# Mutating a nanobody against FeoC

The target is FeoC, a probable [Fe-S]-dependent transcriptional repressor from Gammaproteobacteria: MASLIQVRDLLALRGRMEAAQISQTLNTPQPMINAMLQQLESMGKAVRIQEEPDGCLSGSCKSCPEGKACLREWWALR

The starting binder is a 119-residue nanobody: QLQLQESGPGLVKPSETLSLTCTVSGGPVSGRDVSWGWIRQPPGKGLEWIGHIFDSGRTYYEPSLENRVTISVDTSKNQFSLKLSSVTAADTAVYYCARLDFRTSSEHRGQGTLVTVSS

Co-folded model of the target and the binder:
């Protein structure tokens, strides 16, 4: 089971990560990782970042077959 | 010094509800920026997350268990509890209660209590 220190230290080392990546790295179910990150966000200690993936042209992600899935959500320490 | 202690029956029959209580001492169960939860360790296996309840009242459960699990808080007794319905032998494990403190990035865990599901 991952500790809050492990999540903080992992984000400090990597800069930013998706919740699924944190979940796999720390062998902790993604719902628990999401809950930890949301709590840290409410406290101002973490921030979510939504960005277009590499190789997705500005404006064109909405026209992809998976257009709404083009945005990726990252987490980072604030 | 904050301490957590599990209590409840050590033997539960198949199809019945496993019910455990965690008594918190050295601090209030109603504190801000904390979550309270349960983990378990089946014999010969690793720790498995069951779920947590946060100070907001929101609950998060392991998806494979979520239709059978309820975690609740009793502030008057300074306790929180686990109910796991429709148990089978696969639910035999050492059950631990736990506290996550988001302000200090610390966690506390009880000593664990063995619950055996057997007819």
């Amino acid at each position: 089971m991952a500790s809050l220190i492990q999540v903080r230290d992992l984000l400090a080392l990597r800069g930013r990560m998706e919740a699924a990546q944190i979940s796999q790295t720390l062998n902790t179910p993604q719902p628990m990782i999401n809950a930890m990150l949301q709590q840290l966000e409410s406290m101002g200690k973490a921030v979510r970042i939504q960005e277009e993936p590499d190789g997705c042209l500005s404006g064109s992600c909405k026209s992809c077959p998976e257009g709404k899935a083009c945005l990726r959500e990252w987490w980072a320490l604030r | 010094q904050l301490q957590l202690q599990e209590s409840g029956p050590g033997l539960v029959k198949p199809s019945e509800t496993l019910s455990l209580t965690c008594t918190v001492s050295g601090g209030p169960v109603s504190g801000r920026d904390v979550s309270w939860g349960w983990i378990r360790q089946p014999p010969g296996k690793g720790l498995e997350w069951i779920g947590h309840i946060f100070d907001s009242g929101r609950t998060y459960y392991e998806p494979s268990l979520e239709n059978r699990v309820t975690i609740s808080v009793d502030t008057s007794k300074n306790q929180f509890s686990l109910k796991l319905s429709s148990v089978t032998a696969a639910d035999t494990a050492v059950y631990y209660c736990a506290r996550l403190d988001f302000r200090t990035s610390s966690e506390h865990r009880g000593q664990g209590t063995l619950v055996t599901v057997s007819s």

Numbering runs sequentially along each chain, without an antibody scheme. All structures and outcomes here are computed predictions, and none has been tested experimentally.

The site is mostly helical, with hydrophobic target residues such as Leu4, Met32, Ala35, Met36, Leu40 and Met43 alongside polar Arg8, Gln39 and Lys45. The binder meets it with Asp33 in CDR1, His52, Phe54 and Tyr60 in CDR2, and Phe102 and Arg103 in CDR3. Framework residues, including Trp49, cover target Met1, Pro29 and Pro31. Every mutation below is in the binder, and the starting design is the first lead.

## His52Tyr and Tyr61Trp

In CDR2, His52 rests against target Met1 and Met32, while Tyr61 grazes target Pro31. This mutant is predicted to be a weaker binder than the current lead. It has no reliable docked position. The larger rings may crowd the interface, but their effects cannot be separated.

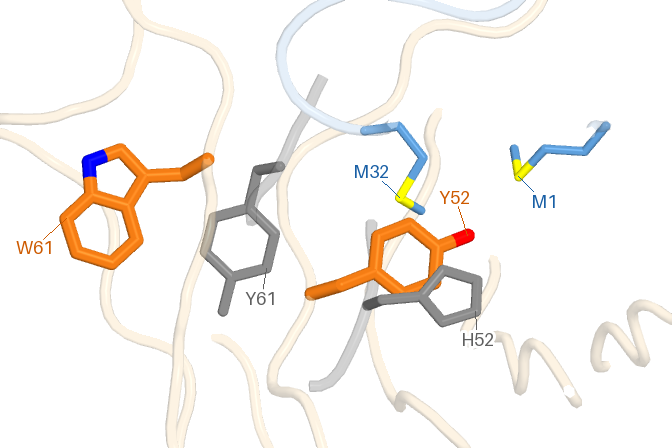
His52Tyr and Tyr61Trp near target Met1 and Met32, with old side chains gray, new ones orange and target residues blue. In every panel, a dashed line is a polar contact in that particular model; the text goes by what most predictions agree on, which may be fewer bonds.

## Arg58Lys and Ser105Leu

Arg58 in CDR2 skims target Gln38, and Ser105 in CDR3 just reaches target Leu4, Ile5 and Arg8. The mutant is expected to bind far more tightly than the current lead, and both mutations are carried forward. Lys58 makes no lasting contact, whereas Leu105 sits against target Leu4 and Arg8. Leucine probably buries nonpolar surface, including the arginine's carbon stem, that serine is too small to cover, though this pair alone cannot assign credit.

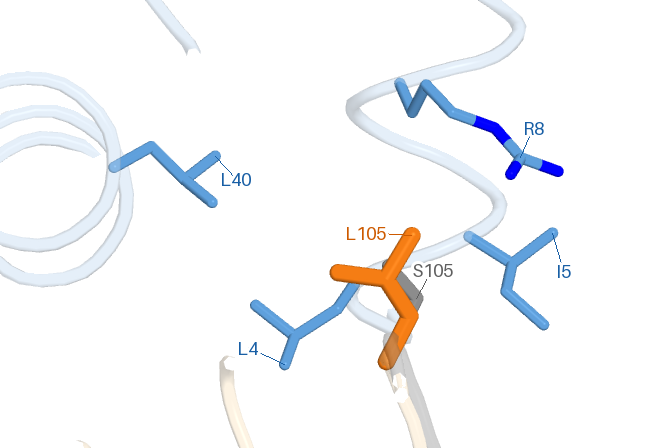
Ser105Leu beside target Leu4, Ile5, Arg8 and Leu40.

## Tyr61Arg

Tyr61 in CDR2 has only a glancing contact with target Pro31. With arginine there, predicted binding appears unaffected, and the lead keeps tyrosine. Arg61 finds no steady partner. Binder Leu47 gains target Met1, and binder Tyr60 shifts from target Ala35 to Pro31 and Met32. Position 61 seems peripheral enough to accept a charge.

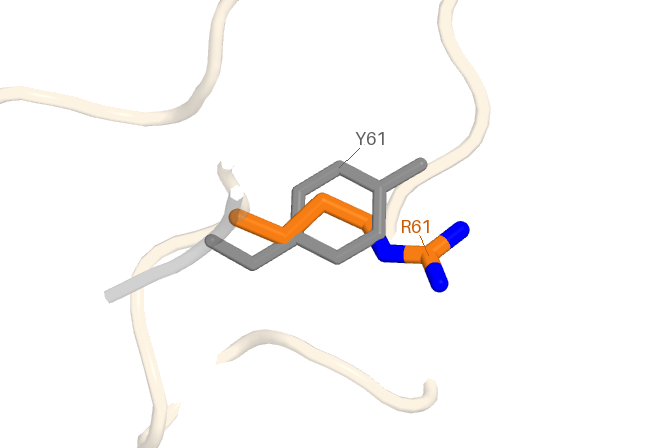
Tyr61Arg, with no target residue close enough to draw.

## Phe54Ile and Asp101Ala

Phe54 in CDR2 lies against target Ala35 and Gln39, and Asp101 in CDR3 brushes target Leu4. The mutant is modelled as a much weaker binder than the current lead. No dependable complex emerges. Isoleucine may cover the helix less well than a flat ring, or the aspartate may help shape CDR3.

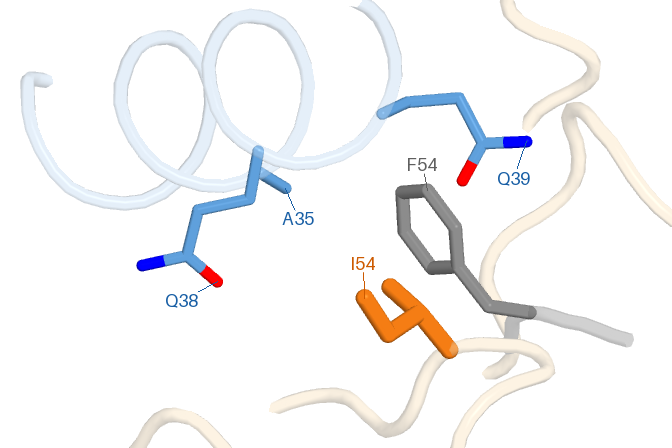
Phe54Ile beside target Ala35, Gln38 and Gln39.

## Phe102Lys and Leu105Asn

Phe102 nestles among target Leu4, Met36, Gln39, Leu40 and Met43, with a backbone hydrogen bond to target Lys45. Its CDR3 neighbour Leu105 contacts target Leu4 and Arg8. This pair is expected to bind far less tightly than the current lead. Its placement is uncertain, plausibly because charged and polar groups are costly to bury against a greasy patch.

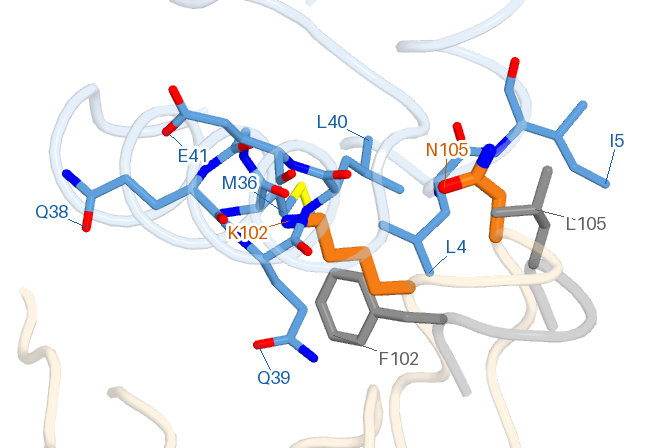
Phe102Lys and Leu105Asn laid onto the earlier design's pose, with target residues including Leu4, Met36, Gln39 and Leu40.

## Phe54Lys and Leu105Phe

Phe54 covers target Ala35 and Gln39, while Leu105 meets target Leu4 and Arg8. With these mutations, computed binding appears greatly diminished. The binder cannot be placed reliably. A flexible, charged lysine seems a poor substitute for the CDR2 ring, although Phe105 may also contribute.

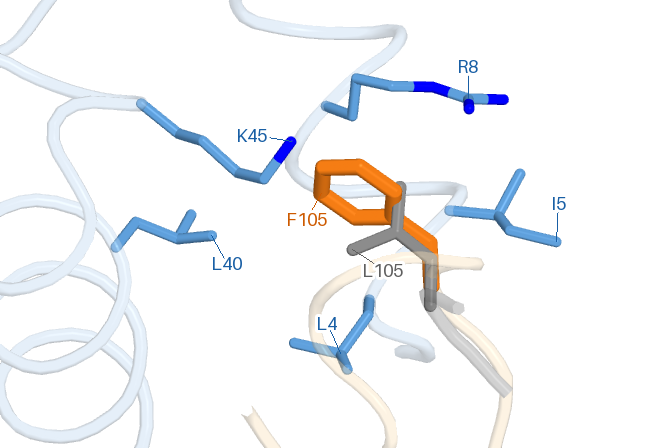
Leu105Phe among target Leu4, Ile5, Arg8, Leu40 and Lys45.

## Leu105Ser

Leu105, which leans on target Leu4 and Arg8, returns to serine while binder Lys58 stays. The mutant is predicted to be a weaker binder than the current lead. Ser105 again only skims target Leu4, Ile5 and Arg8. This isolates a benefit from the leucine, probably through hydrophobic packing, without settling whether Lys58 adds anything.

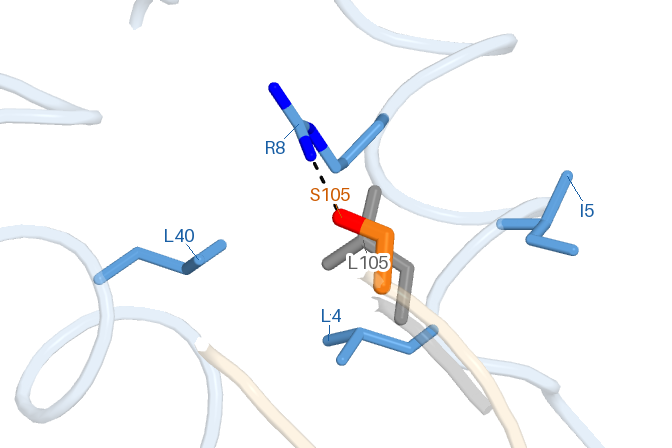
Leu105Ser beside target Leu4, Ile5, Arg8 and Leu40.

## Phe102Asn and Leu105Phe

Phe102 fills the patch around target Met36, Leu40 and Met43, and shares target Leu4 with binder Leu105. This mutant is expected to hold the target far less tightly than the current lead. It yields no trustworthy contacts. Small, polar asparagine would likely leave the patch poorly covered, but the effect of Phe105 is again entangled with another change.

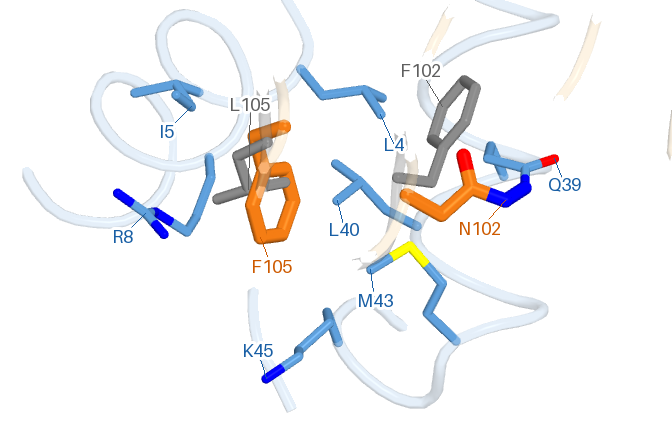
Phe102Asn and Leu105Phe with target residues including Leu4, Arg8, Leu40 and Met43.

## Arg103Glu

Arg103 in CDR3 rests on target Met43 and makes a backbone hydrogen bond to target Lys45. With glutamate there, predicted binding appears enhanced, and Glu103 joins the lead. Both contacts persist, so they do not explain the gain. One possibility is electrostatic: a negative side chain should suit the neighbourhood of target Lys45 better than a positive one.

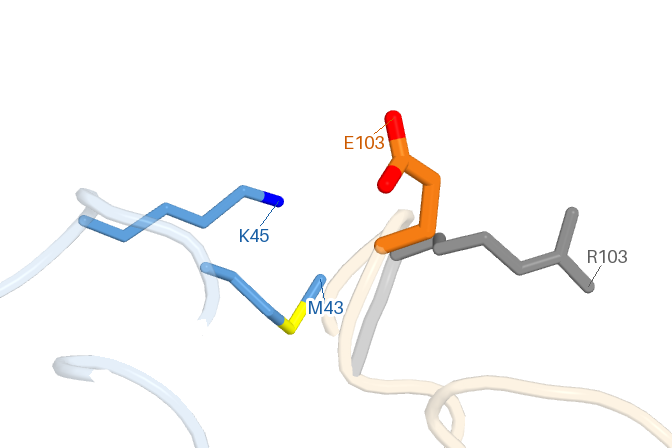
Arg103Glu beside target Met43 and Lys45.

## Gly31Ser and Trp36Leu

Neither Gly31 nor Trp36, in the CDR1 region, steadily touches the target. The mutant is modelled as a much weaker binder than the current lead. The new residues make no steady contact either, but binder Trp49 loses target Met1 and binder Phe54 loses target Ala35. The effect is presumably indirect, since glycine permits unusual loop conformations and tryptophan can support neighbouring side chains.

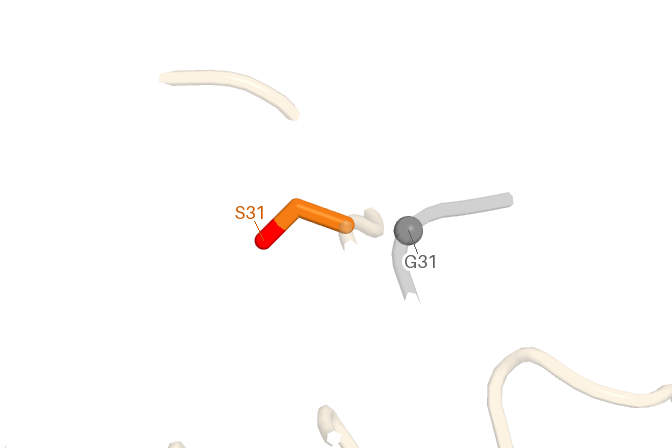
Gly31Ser, with no target residue near enough to show.

## Phe54Tyr and Leu105Asp

Phe54 contacts target Ala35 and Gln39, and Leu105 lies against target Leu4 and Arg8. The mutant is predicted to bind far less tightly than the current lead. No convincing binding mode remains. Aspartate could in principle pair with target Arg8, but it gives up nonpolar packing, and the added hydroxyl at binder position 54 may also fit poorly.

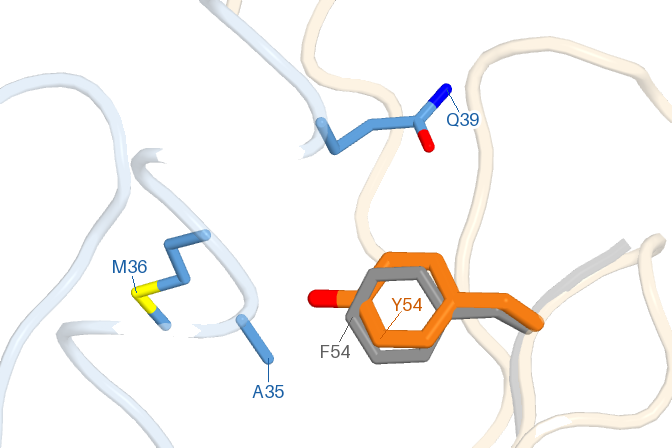
Phe54Tyr laid onto the earlier design's pose, beside target Ala35, Met36 and Gln39.

## Asp33Ile and Tyr60Phe

Asp33 in CDR1 hydrogen-bonds to target Gln39 and touches target Met43, while Tyr60 in CDR2 rests on target Ala35. With both replaced, modelled binding appears sharply diminished. The docking is unreliable. Isoleucine's side chain cannot make that hydrogen bond, a plausible cost, though losing the tyrosine hydroxyl may matter too.

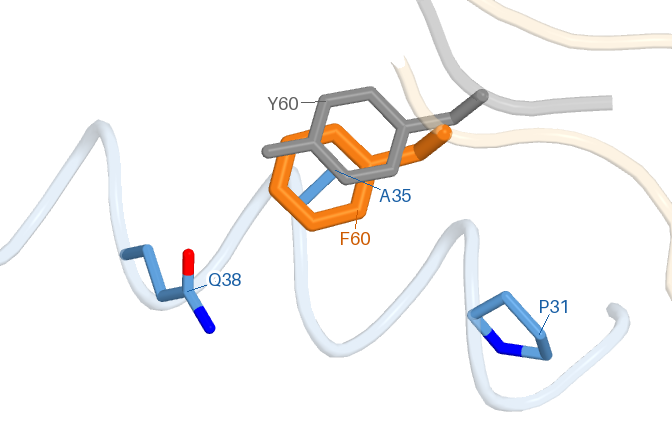
Tyr60Phe beside target Pro31, Ala35 and Gln38.

## Asp55Lys and Thr104Ala

Asp55 in CDR2 grazes target Gln39, and Thr104 in CDR3 has no consistent target contact. This mutant is predicted to be a much weaker binder than the current lead. Neither replacement engages the target steadily. Binder Phe102 loses its backbone bond to target Lys45, and binder Leu105 loses target Arg8, suggesting that CDR3 shifts. The added positive charge could also be unfavourable.

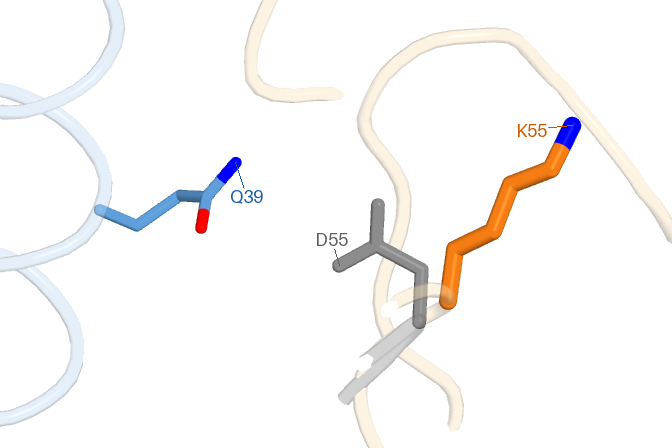
Asp55Lys near target Gln39.

## Asp55Glu and Phe102Leu

Asp55 only just reaches target Gln39, whereas Phe102 contacts target Leu4, Met36, Gln39, Leu40 and Met43. The mutant is expected to bind far less tightly than the current lead. Its position on the target is unresolved. Since charge and hydrophobic character are preserved, shape probably matters: leucine may not fill the ring's space, or the longer glutamate may interfere.

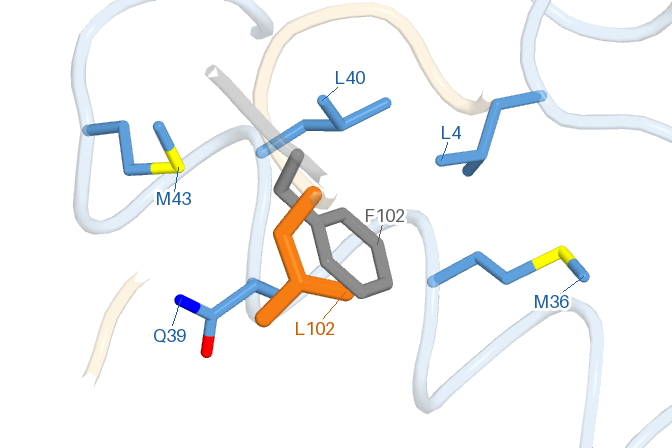
Phe102Leu laid onto the earlier design's pose, among target Leu4, Met36, Gln39, Leu40 and Met43.

## Glu103Arg and Leu105Gly

Glu103 contacts target Met43 and Lys45, and Leu105 covers target Leu4 and Arg8. With these CDR3 mutations, computed binding appears greatly reduced. There is no dependable structure to inspect. The pair removes two residues already seen to help, and glycine may additionally loosen the loop.

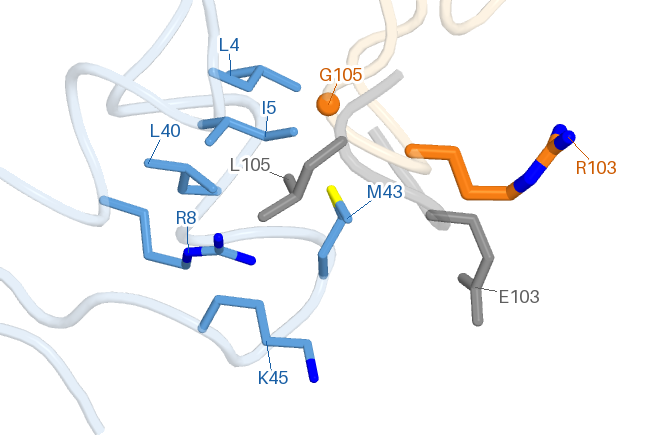
Glu103Arg and Leu105Gly with target residues including Leu4, Arg8, Met43 and Lys45.

## Phe54Ser

Here Phe54, which lies over target Ala35 and Gln39, changes alone. The mutant is modelled as a much weaker binder than the current lead. Ser54 merely brushes target Gln39. Binder Leu105 gains target Ile5, but the hydrogen bonds from binder Asp33 to target Gln39 and from binder Phe102 to target Lys45 disappear. The ring therefore seems both to cover the helix and to help seat the other loops.

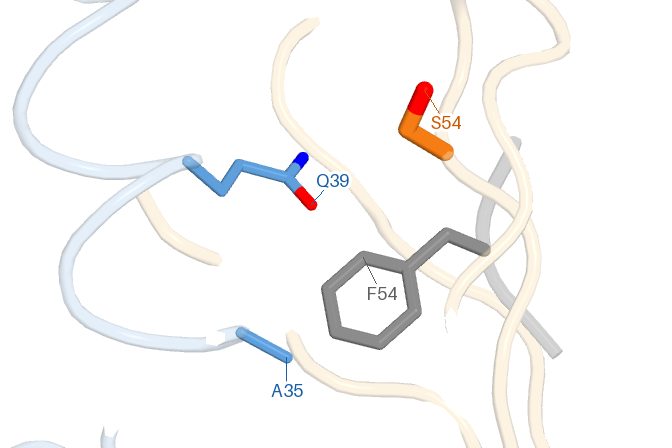
Phe54Ser beside target Ala35 and Gln39.

## Asp33Asn and Leu105Ile

Asp33 bonds to target Gln39 and touches target Met43, while Leu105 meets target Leu4 and Arg8. This mutant is expected to bind more tightly than the current lead, and both mutations are kept. Asn33 preserves the aspartate's contacts without its charge. Ile105 adds target Ile5 to the leucine's partners, and binder Pro63 gains target Pro29. Isoleucine's branching may fit this helix better, but either mutation could supply the gain.

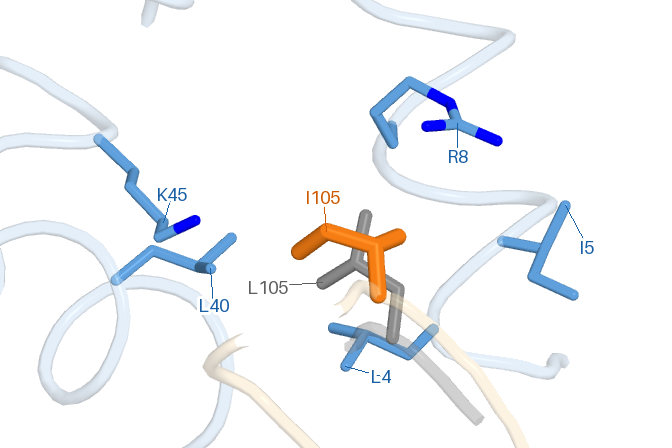
Leu105Ile among target Leu4, Ile5, Arg8, Leu40 and Lys45.

## Tyr60Leu and Ile105Trp

Tyr60 rests on target Ala35, and Ile105 on target Leu4, Ile5 and Arg8. With this pair, predicted binding appears diminished, so the current lead stands. Leu60 contacts target Pro31 and Met32 instead. Trp105 keeps target Leu4 and Arg8 and reaches Leu40 and Lys45, but loses Ile5, while binder Pro63 loses target Pro29. Wider reach need not mean better fit, though either mutation could be responsible.

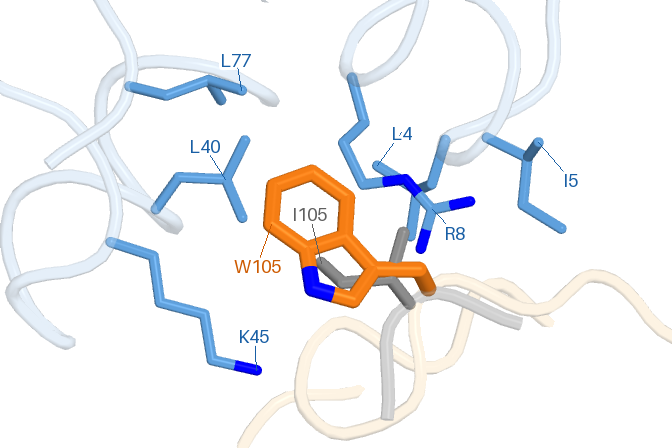
Ile105Trp among target Leu4, Ile5, Arg8, Leu40, Lys45 and Leu77.

## What FeoC wants from a binder

The best design carries Asp33Asn, Arg58Lys, Arg103Glu and Ser105Ile: QLQLQESGPGLVKPSETLSLTCTVSGGPVSGRNVSWGWIRQPPGKGLEWIGHIFDSGKTYYEPSLENRVTISVDTSKNQFSLKLSSVTAADTAVYYCARLDFETISEHRGQGTLVTVSS

It is predicted to bind far better than the start, with moderate confidence in the modelled interface.

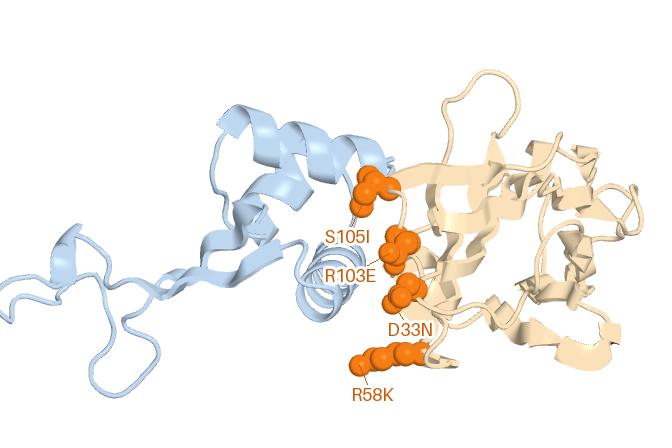
The final complex, with the target pale blue, the binder pale orange and side chains that differ from the start as orange spheres.

The predictions favor a hydrophobic centre built on two binder phenylalanines. Phe102 occupies the patch around target Leu4, Met36, Leu40 and Met43, and Phe54 ends up against target Met32 and Ala35. Every mutant replacing either ring fares far worse, although only Phe54 is tested alone. At binder position 105, they favor leucine or isoleucine against target Leu4 and Arg8, with isoleucine also reaching Ile5.

Around that centre, they favor a small hydrogen-bonding residue at binder position 33 for target Gln39, and glutamate over arginine at 103, near target Lys45. They argue against small or polar replacements at binder positions 54, 102 and 105. They also suggest caution with binder Gly31, Trp36, Asp55 and Thr104, where paired mutations disturb the interface despite little direct contact with the target.